Side-chain replacements in a nanobody against an AIG2-like protein

The target was the gamma-glutamylcyclotransferase AIG2-like domain-containing protein from Ardenticatena maritima.

Target sequence: MGEAMYLFVYGTLLSDQPNHRLLRPFIDPEQTLTAVLPGAVLHDAGAYPMAVRGVGRVLGEVVWVRPECADEALAQLDAYEDVAGGLYTRETATVITPCCGPIVDAWVYWGNPHIAARYPRIPSGDWRAHVRRKRFS

Starting nanobody, numbered sequentially rather than by an antibody scheme: QVQLVESGGGLVQAGGSLRLSCAASGYTDGIREIGWYRQAPGKERELVAGIYIYNGRTYYADSVKGRFTISRDNAKNTVYLQMNSLKPEDTAVYYCAAKLAKRLYFDYWGQGTQVTVSS

The predicted pose of the binder on its target:
């Protein structure tokens, strides 16, 4: 209780995305690290991605949420991700940082697999690269 | 481009019932949540009830729990607010509102329907 809280992001909350601003009040940006979520596959829901469990990996970032803000941050993010409506669920997973090794118990917003299954896979698992490719195709 | 149109308001005696409808049109595929809000003269707009489109889960303001029921029809795109045991303090303009996925706020609002509960 009051321990560091890590959150893995892989879509609209990435550091170069406009909605990253939702995280800024709660995080130390100097502690943001590139990260990989193993055991996950990524689907393209158009304006946002959905990660679900599967054989693959998803590229993203892990952010450090200040302990004094953790409850507020999760409440606001649960609303943004529509957890109550069933669009995403929040569960922990181990993520891998190339610089610094594994982070056990990072929070992940997992897409609802029944919803995600209706959308195409993103084979690379890389939302940032995928969005760039869509803009130039 | 979502349009919301409320209907079903009117004048009713205390203890009576009304059923409001919220019809959505335009780009409705992206709607994830529909809410009902109300505003009485001289007061701030307040939440009444809401429904999540995918899983059907509902929520209510404490002042209306047990009296009001929000529901969605089988055909989609229309949400209802059944208001029972109406009180004079329920008098207000009732608005429906819609929120899309990955949004912080309800971005689309109807023009409202008047509900007047006489004592």
């Amino acid at each position: 209780m009051g321990e560091a809280m890590y959150l893995f992001v892989y879509g609209t909350l990435l550091s170069d995305q406009p909605n990253h601003r939702l995280l800024r009040p709660f995080i130390d940006p100097e502690q943001t690290l590139t990260a990989v979520l193993p055991g996950a596959v990524l689907h393209d829901a158009g304006a946002y991605p959905m990660a679900v469990r599967g054989v693959g990996r998803v590229l993203g970032e892990v952010v450090w949420v200040r302990p004094e803000c953790a409850d507020e941050a999760l409440a606001q993010l649960d609303a943004y991700e529509d957890v109550a409506g069933g669009l995403y669920t929040r569960e922990t997973a181990t993520v891998i940082t190339p610089c610094c090794g594994p982070i056990v118990d990072a929070w992940v917003y997992w897409g609802n697999p029944h919803i995600a299954a209706r959308y195409p896979r993103i084979p690379s698992g890389d939302w940032r690269a995928h969005v760039r490719r869509k803009r130039f195709s | 481009q979502v349009q919301l149109v409320e209907s079903g308001g009117g004048l009713v005696q205390a203890g009576g019932s009304l059923r409001l409808s919220c019809a959505a049109s335009g780009y409705t595929d992206g709607i994830r949540e529909i809410g009902w809000y109300r505003q009485a003269p001289g007061k701030e707009r307040e939440l009444v009830a809401g429904i999540y489109i995918y899983n059907g889960r509902t929520y209510y303001a404490d002042s209306v729990k047990g009296r009001f029921t929000i529901s969605r029809d089988n055909a989609k795109n229309t949400v209802y607010l059944q208001m029972n045991s109406l009180k004079p303090e329920d008098t207000a303009v009732y608005y429906c509102a819609a929120k899309l996925a990955k949004r912080l706020y309800f971005d689309y609002w109807g023009q409202g329907t008047q509900v007047t509960v006489s004592s």

All structures and changes in binding described here were computed, and none was checked by measurement.

Upon Y54I+A101W+K102G, the complex was predicted to form far less readily than with the starting binder. Binder K102 had lain against target Y48 and Y80, with a salt bridge to E81 and a hydrogen bond to Y88. Glycine has no side chain to do this, a plausible cause of the loss, although the variant could not be placed reliably.

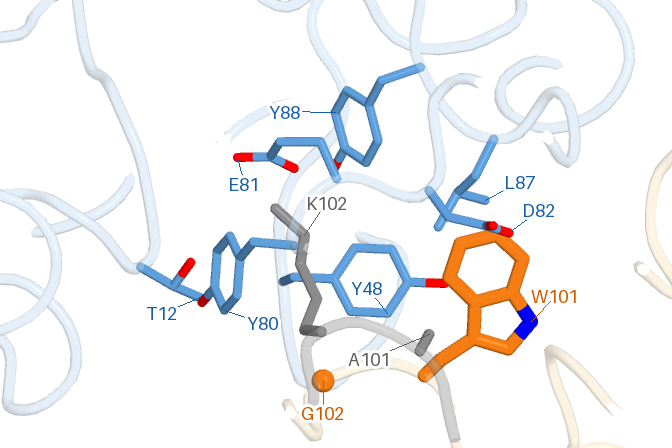
K102G and A101W laid onto the earlier pose near target Y48, Y80, E81 and Y88, with old side chains gray, new ones orange and target residues blue. Dashes in these pictures mark polar contacts in a single prediction; the text goes by what most predictions agree on, which may be fewer bonds.

The starting binder was altered by Y52V+A101Y+R103L, and its predicted grip loosened greatly. Binder Y52 had covered target D82, A84 and G85, while the small A101 met target Y48. No trustworthy pose emerged, so lost cover or crowding could only be suspected.

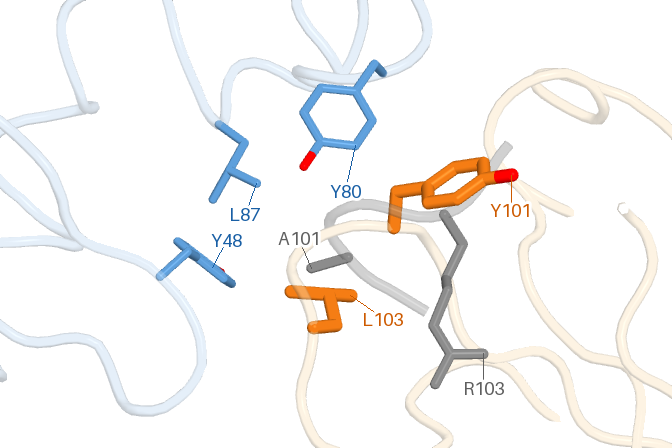
A101Y and R103L beside target Y48, Y80 and L87.

Against the target, R32A+E33R+R57T was predicted to perform better than the start, and it became the running best. Binder E33 had held a negative charge near target D82, whereas R33 formed a salt bridge with it and a hydrogen bond to the target's A79 backbone. Binder K99 also paired with D82. Replacing repulsion with attraction probably outweighed losing the bonds from binder R32 to target D82 and binder R57 to target A84.

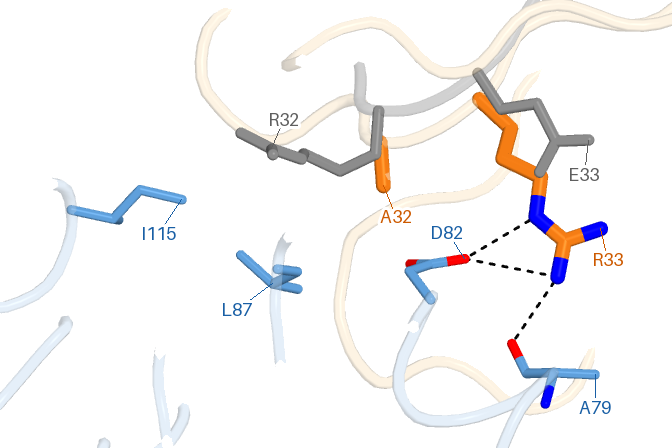
R32A and E33R near target A79 and D82.

The computed affinity of I34T+A101I+L104E was higher than that of the running best, and all three replacements were carried forward. Binder I101 reached target L87 as well as Y48, plausibly filling that hydrophobic patch better than alanine. Binder E104 traded some of leucine's packing for a salt bridge to target R21, while binder position 34 made no lasting contact either way.

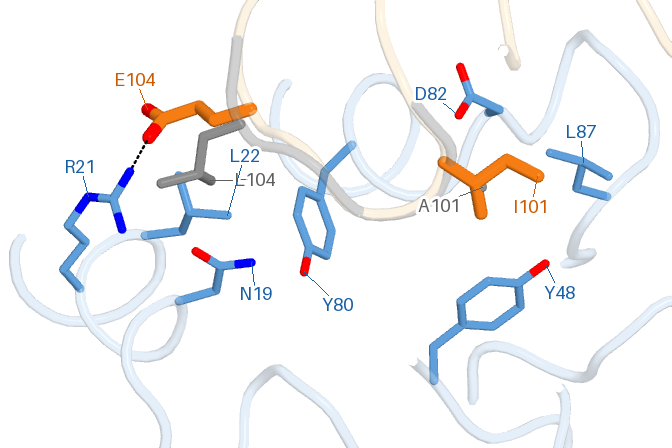
L104E and A101I near target R21, L22, Y48 and L87.

Upon R33H+Y52F+R103K, the modelled complex formed far less readily. Binder H33, shorter than arginine and mostly neutral, only grazed target D82, and binder K99 lost its bridge there too. The other two replacements kept their contacts, which pointed to lost charge pairing.

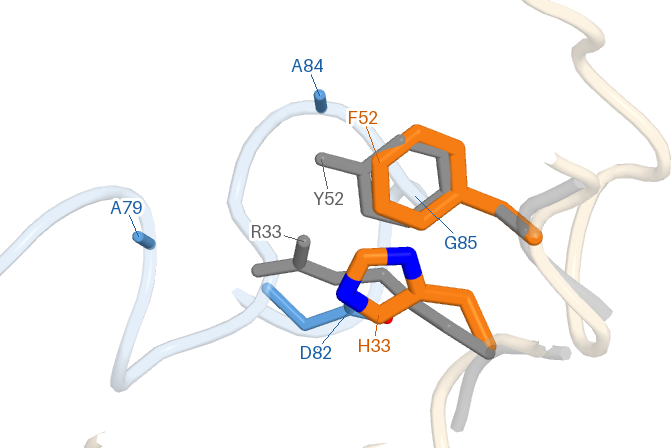
Y52F and R33H beside target A79, D82, A84 and G85.

The running best was altered by A32R+R33E+E104L, which loosened its predicted grip sharply. Binder E33 made no stable contact, and binder K99 lost its bonds to target Y80 and D82. The restored binder R32 only brushed D82, so a positive charge one position away apparently could not stand in for R33.

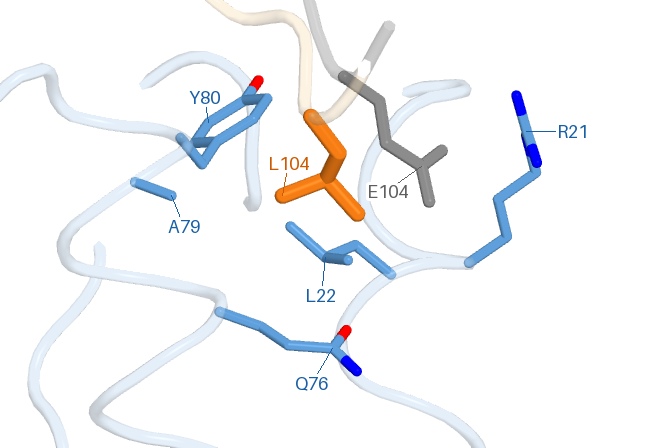
E104L near target R21, L22, Q76 and Y80.

Against the target, R33E+I101A+E104L performed far worse than the running best in the predictions. Binder E33 again set like charges together at target D82, binder K99 lost its salt bridge, and binder A101 fell short of target L87. Both charge and packing probably suffered.

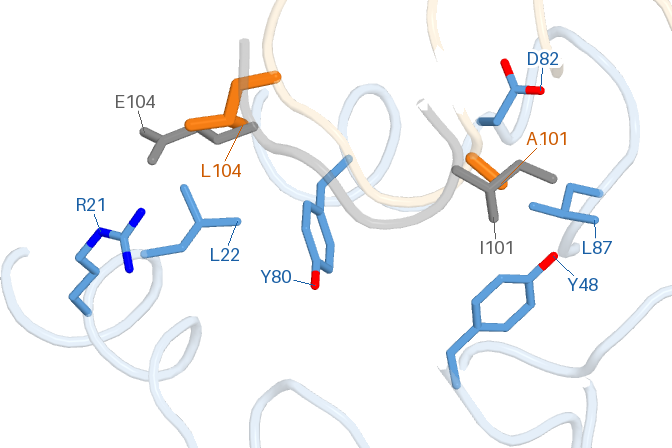
I101A and E104L near target R21, Y48, Y80 and L87.

The predicted affinity of R103S+E104L+Y105D was higher, making it the running best. Binder L104 gave up glutamate's salt bridge but nestled against target N19, R21, L22 and Y80. Binder S103 skimmed target Y80 as arginine had, and binder D105 made no steady contact. Broader packing may have helped, but the opposite replacement at 104 had also been part of a gain, so leucine could not take sole credit.

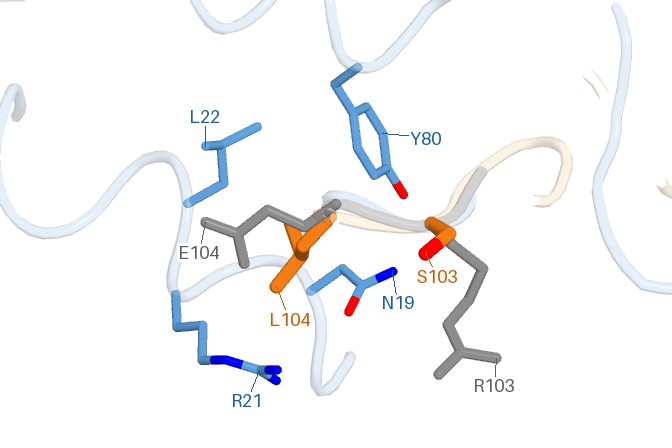
E104L and R103S beside target N19, R21, L22 and Y80.

Upon T57A+K99M+K102L, the complex was expected to form far less readily. Binder K99 and K102 had paired with target D82 and E81, respectively. Methionine and leucine offer hydrocarbon without charge, probably a poor match for those acids, though no dependable pose was available to show it.

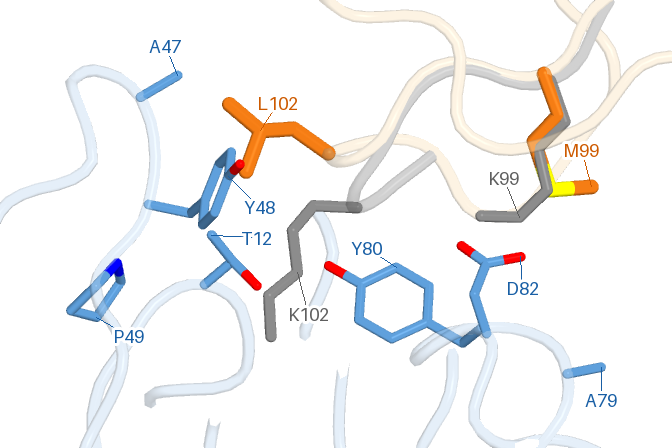
K102L and K99M laid onto the earlier pose near target Y48, Y80 and D82.

Altering the binder by T57D+K99R+I101M left its modelled grip much looser. Binder M101 still met target Y48 and L87, but binder R99 bonded to the target's A79 backbone instead of bridging to D82, and binder R33 lost its bonds. Keeping a positive charge at 99 did not guarantee the same pairing.

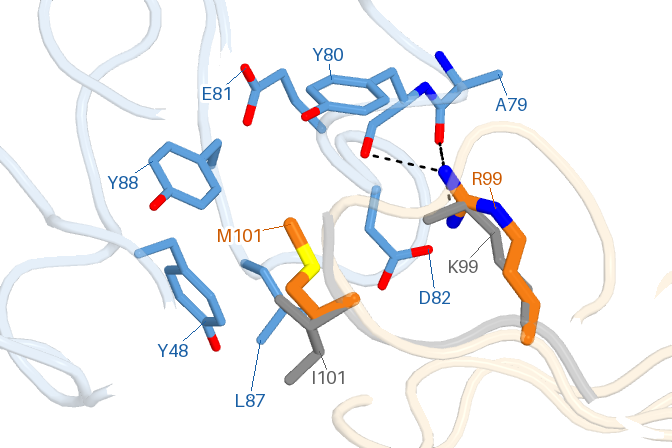
I101M and K99R near target Y48, A79, D82 and L87.

Against the target, Y52Q+Y54M+K102E was computed to perform far worse than the running best. Its placement was uncertain, but an acid at binder position 102 would be expected to repel target E81. The binder also lost the rings that had rested on target D82, A84 through L87, and I115.

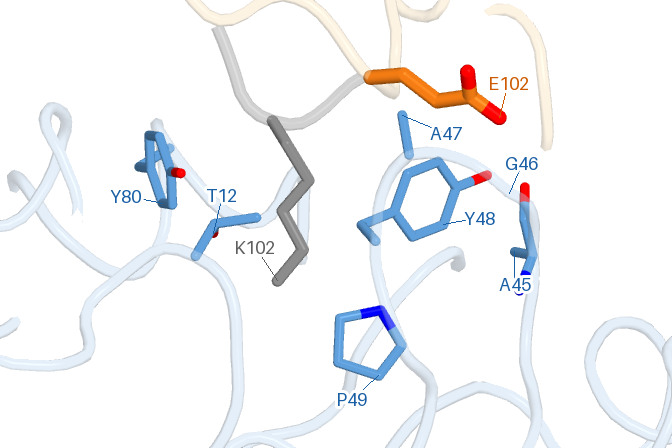
K102E laid onto the earlier pose near target T12, Y48 and Y80.

The predicted affinity of R33L+Y52N+I101F was far below that of the running best. No reliable pose was found. Leucine could not reproduce the salt bridge from binder R33 to target D82, and phenylalanine may have been too bulky beside target Y48 and L87.

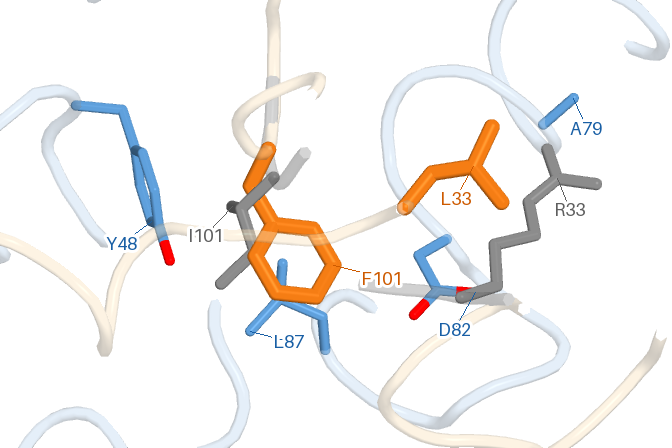
I101F and R33L near target Y48, A79, D82 and L87.

Upon Y52F+S103Q+L104Q, the modelled complex formed much less readily. Binder Q104 gained a hydrogen bond to target Q76 but, of leucine's packing partners, kept only L22. Binder F52 packed as tyrosine had, yet binder R33 lost its bonds to target A79 and D82. The contacts did not reveal which replacement disturbed it.

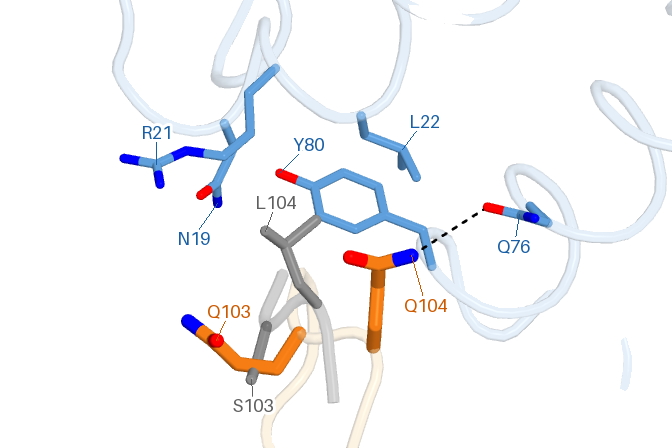
L104Q and S103Q beside target L22, Q76 and Y80.

The binder was altered by Y52F+K102I+L104Y, and its predicted grip weakened greatly. The complex could not be modelled with confidence. Short, branched and uncharged, isoleucine probably could not follow binder K102 past the target's tyrosines to pair with E81.

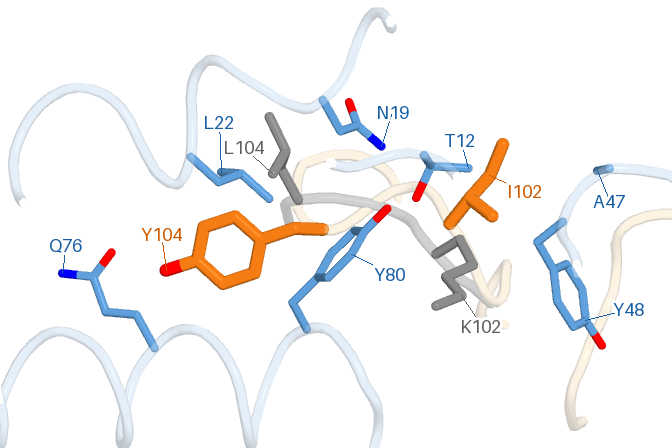
K102I and L104Y near target N19, L22, Y48 and Y80.

Against the target, Y52E+Y54G+I101Q was predicted to fare far worse than the running best. Binder E52 brought a negative charge near target D82, and binder G54 lost tyrosine's packing on target G86, L87 and I115. The pose shifted and binder R33 lost its bonds, which a new hydrogen bond from binder Q101 to D82 apparently did not offset.

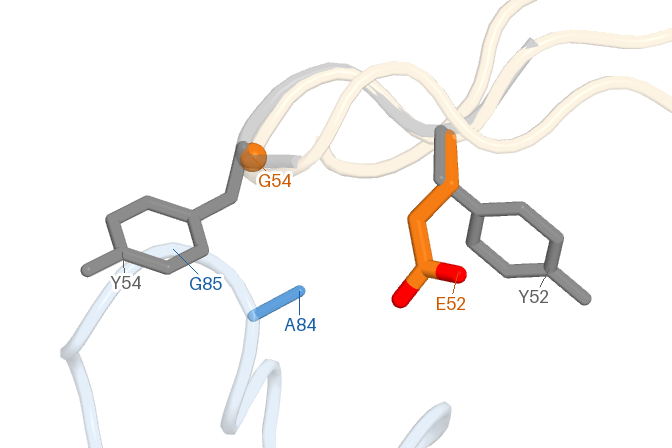
Y54G and Y52E near target A84 and G85, with the old binder laid onto the new pose.

The computed affinity of Y54F+T57Y+S103M was far lower than that of the running best. Binder F54 retained target L87 and I115 but lost G86, while the other two positions had little contact before or after. Binder R33 lost its bonds, which may have mattered more than a new bridge from binder D105 to target R21. The small local changes did not explain that rearrangement.

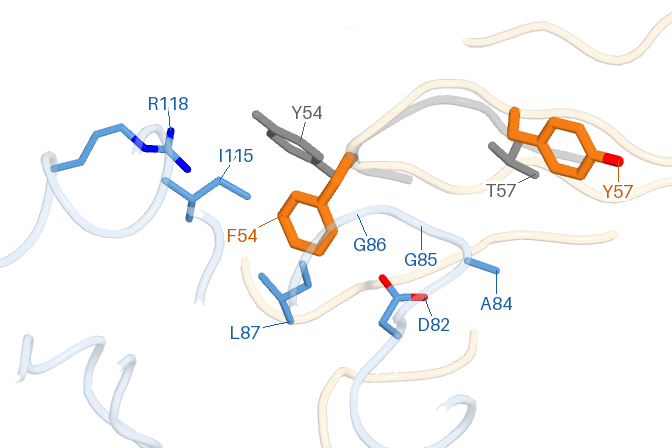
Y54F and T57Y near target A84, G86, L87 and I115.

Upon R33K+S103N+L104Q, the complex was predicted to form far less readily. Binder K33 kept the charge but held no steady contact, perhaps because lysine lacks arginine's reach and broad hydrogen-bonding tip. Binder Q104 also packed only against target L22, so the causes could not be separated.

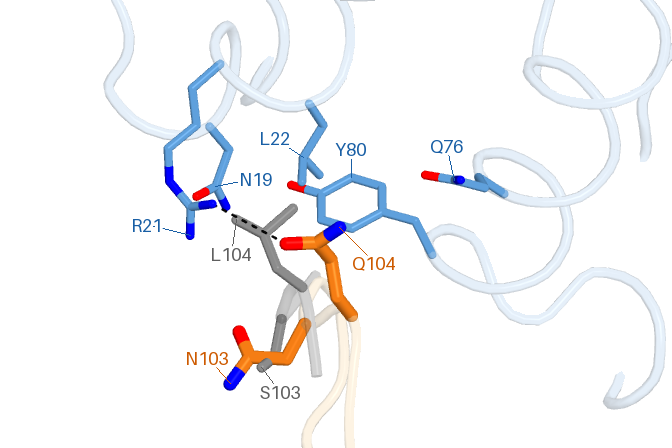
L104Q and S103N beside target N19, R21, L22 and Y80.

The best design overall carried R32A+E33R+I34T+R57T+A101I+R103S+Y105D, with position 104 back at its original leucine. It was predicted to bind far better than the start, through a confidently modelled interface.

Final sequence: QVQLVESGGGLVQAGGSLRLSCAASGYTDGIARTGWYRQAPGKERELVAGIYIYNGTTYYADSVKGRFTISRDNAKNTVYLQMNSLKPEDTAVYYCAAKLIKSLDFDYWGQGTQVTVSS

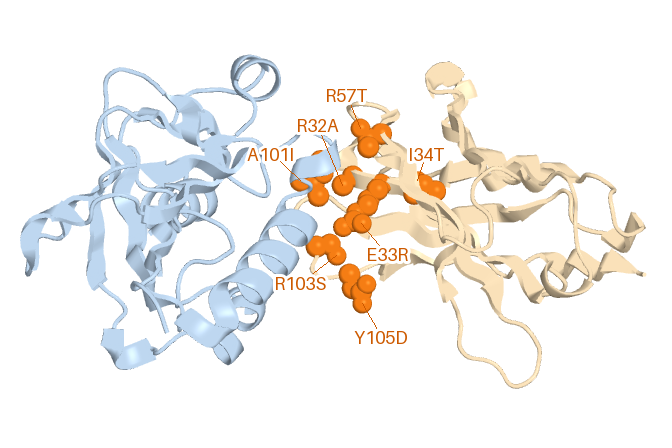
The whole final complex, with the target pale blue, the binder pale orange and side chains that differ from the start as orange spheres.

The predictions favor a binder that meets the target's acidic E81 and D82 with precisely placed positive charges: binder R33 and K99 at D82, and binder K102 at E81, its long stem lying among target Y48, Y80 and Y88. Around these, they favor binder Y52 and Y54 along the target's surface from D82 to L87, where binder N55, which was never varied, bonds to the backbone. Binder position 101 suits a medium hydrophobic side chain, isoleucine, against target Y48 and L87. Binder position 104 suits leucine against target L22 and Y80, though glutamate paired with target R21 was also accommodated.

The predictions disfavor acids at binder positions 33, 52 and 102, aromatic rings at 101, glutamine at 104, and the loss of K99 or K102. Even arginine-lysine swaps at 33 or 99 and tyrosine-to-phenylalanine swaps at 52 or 54 appeared only in variants predicted to be much weaker. Because every variant combined several replacements, these preferences are inferences from recurring patterns.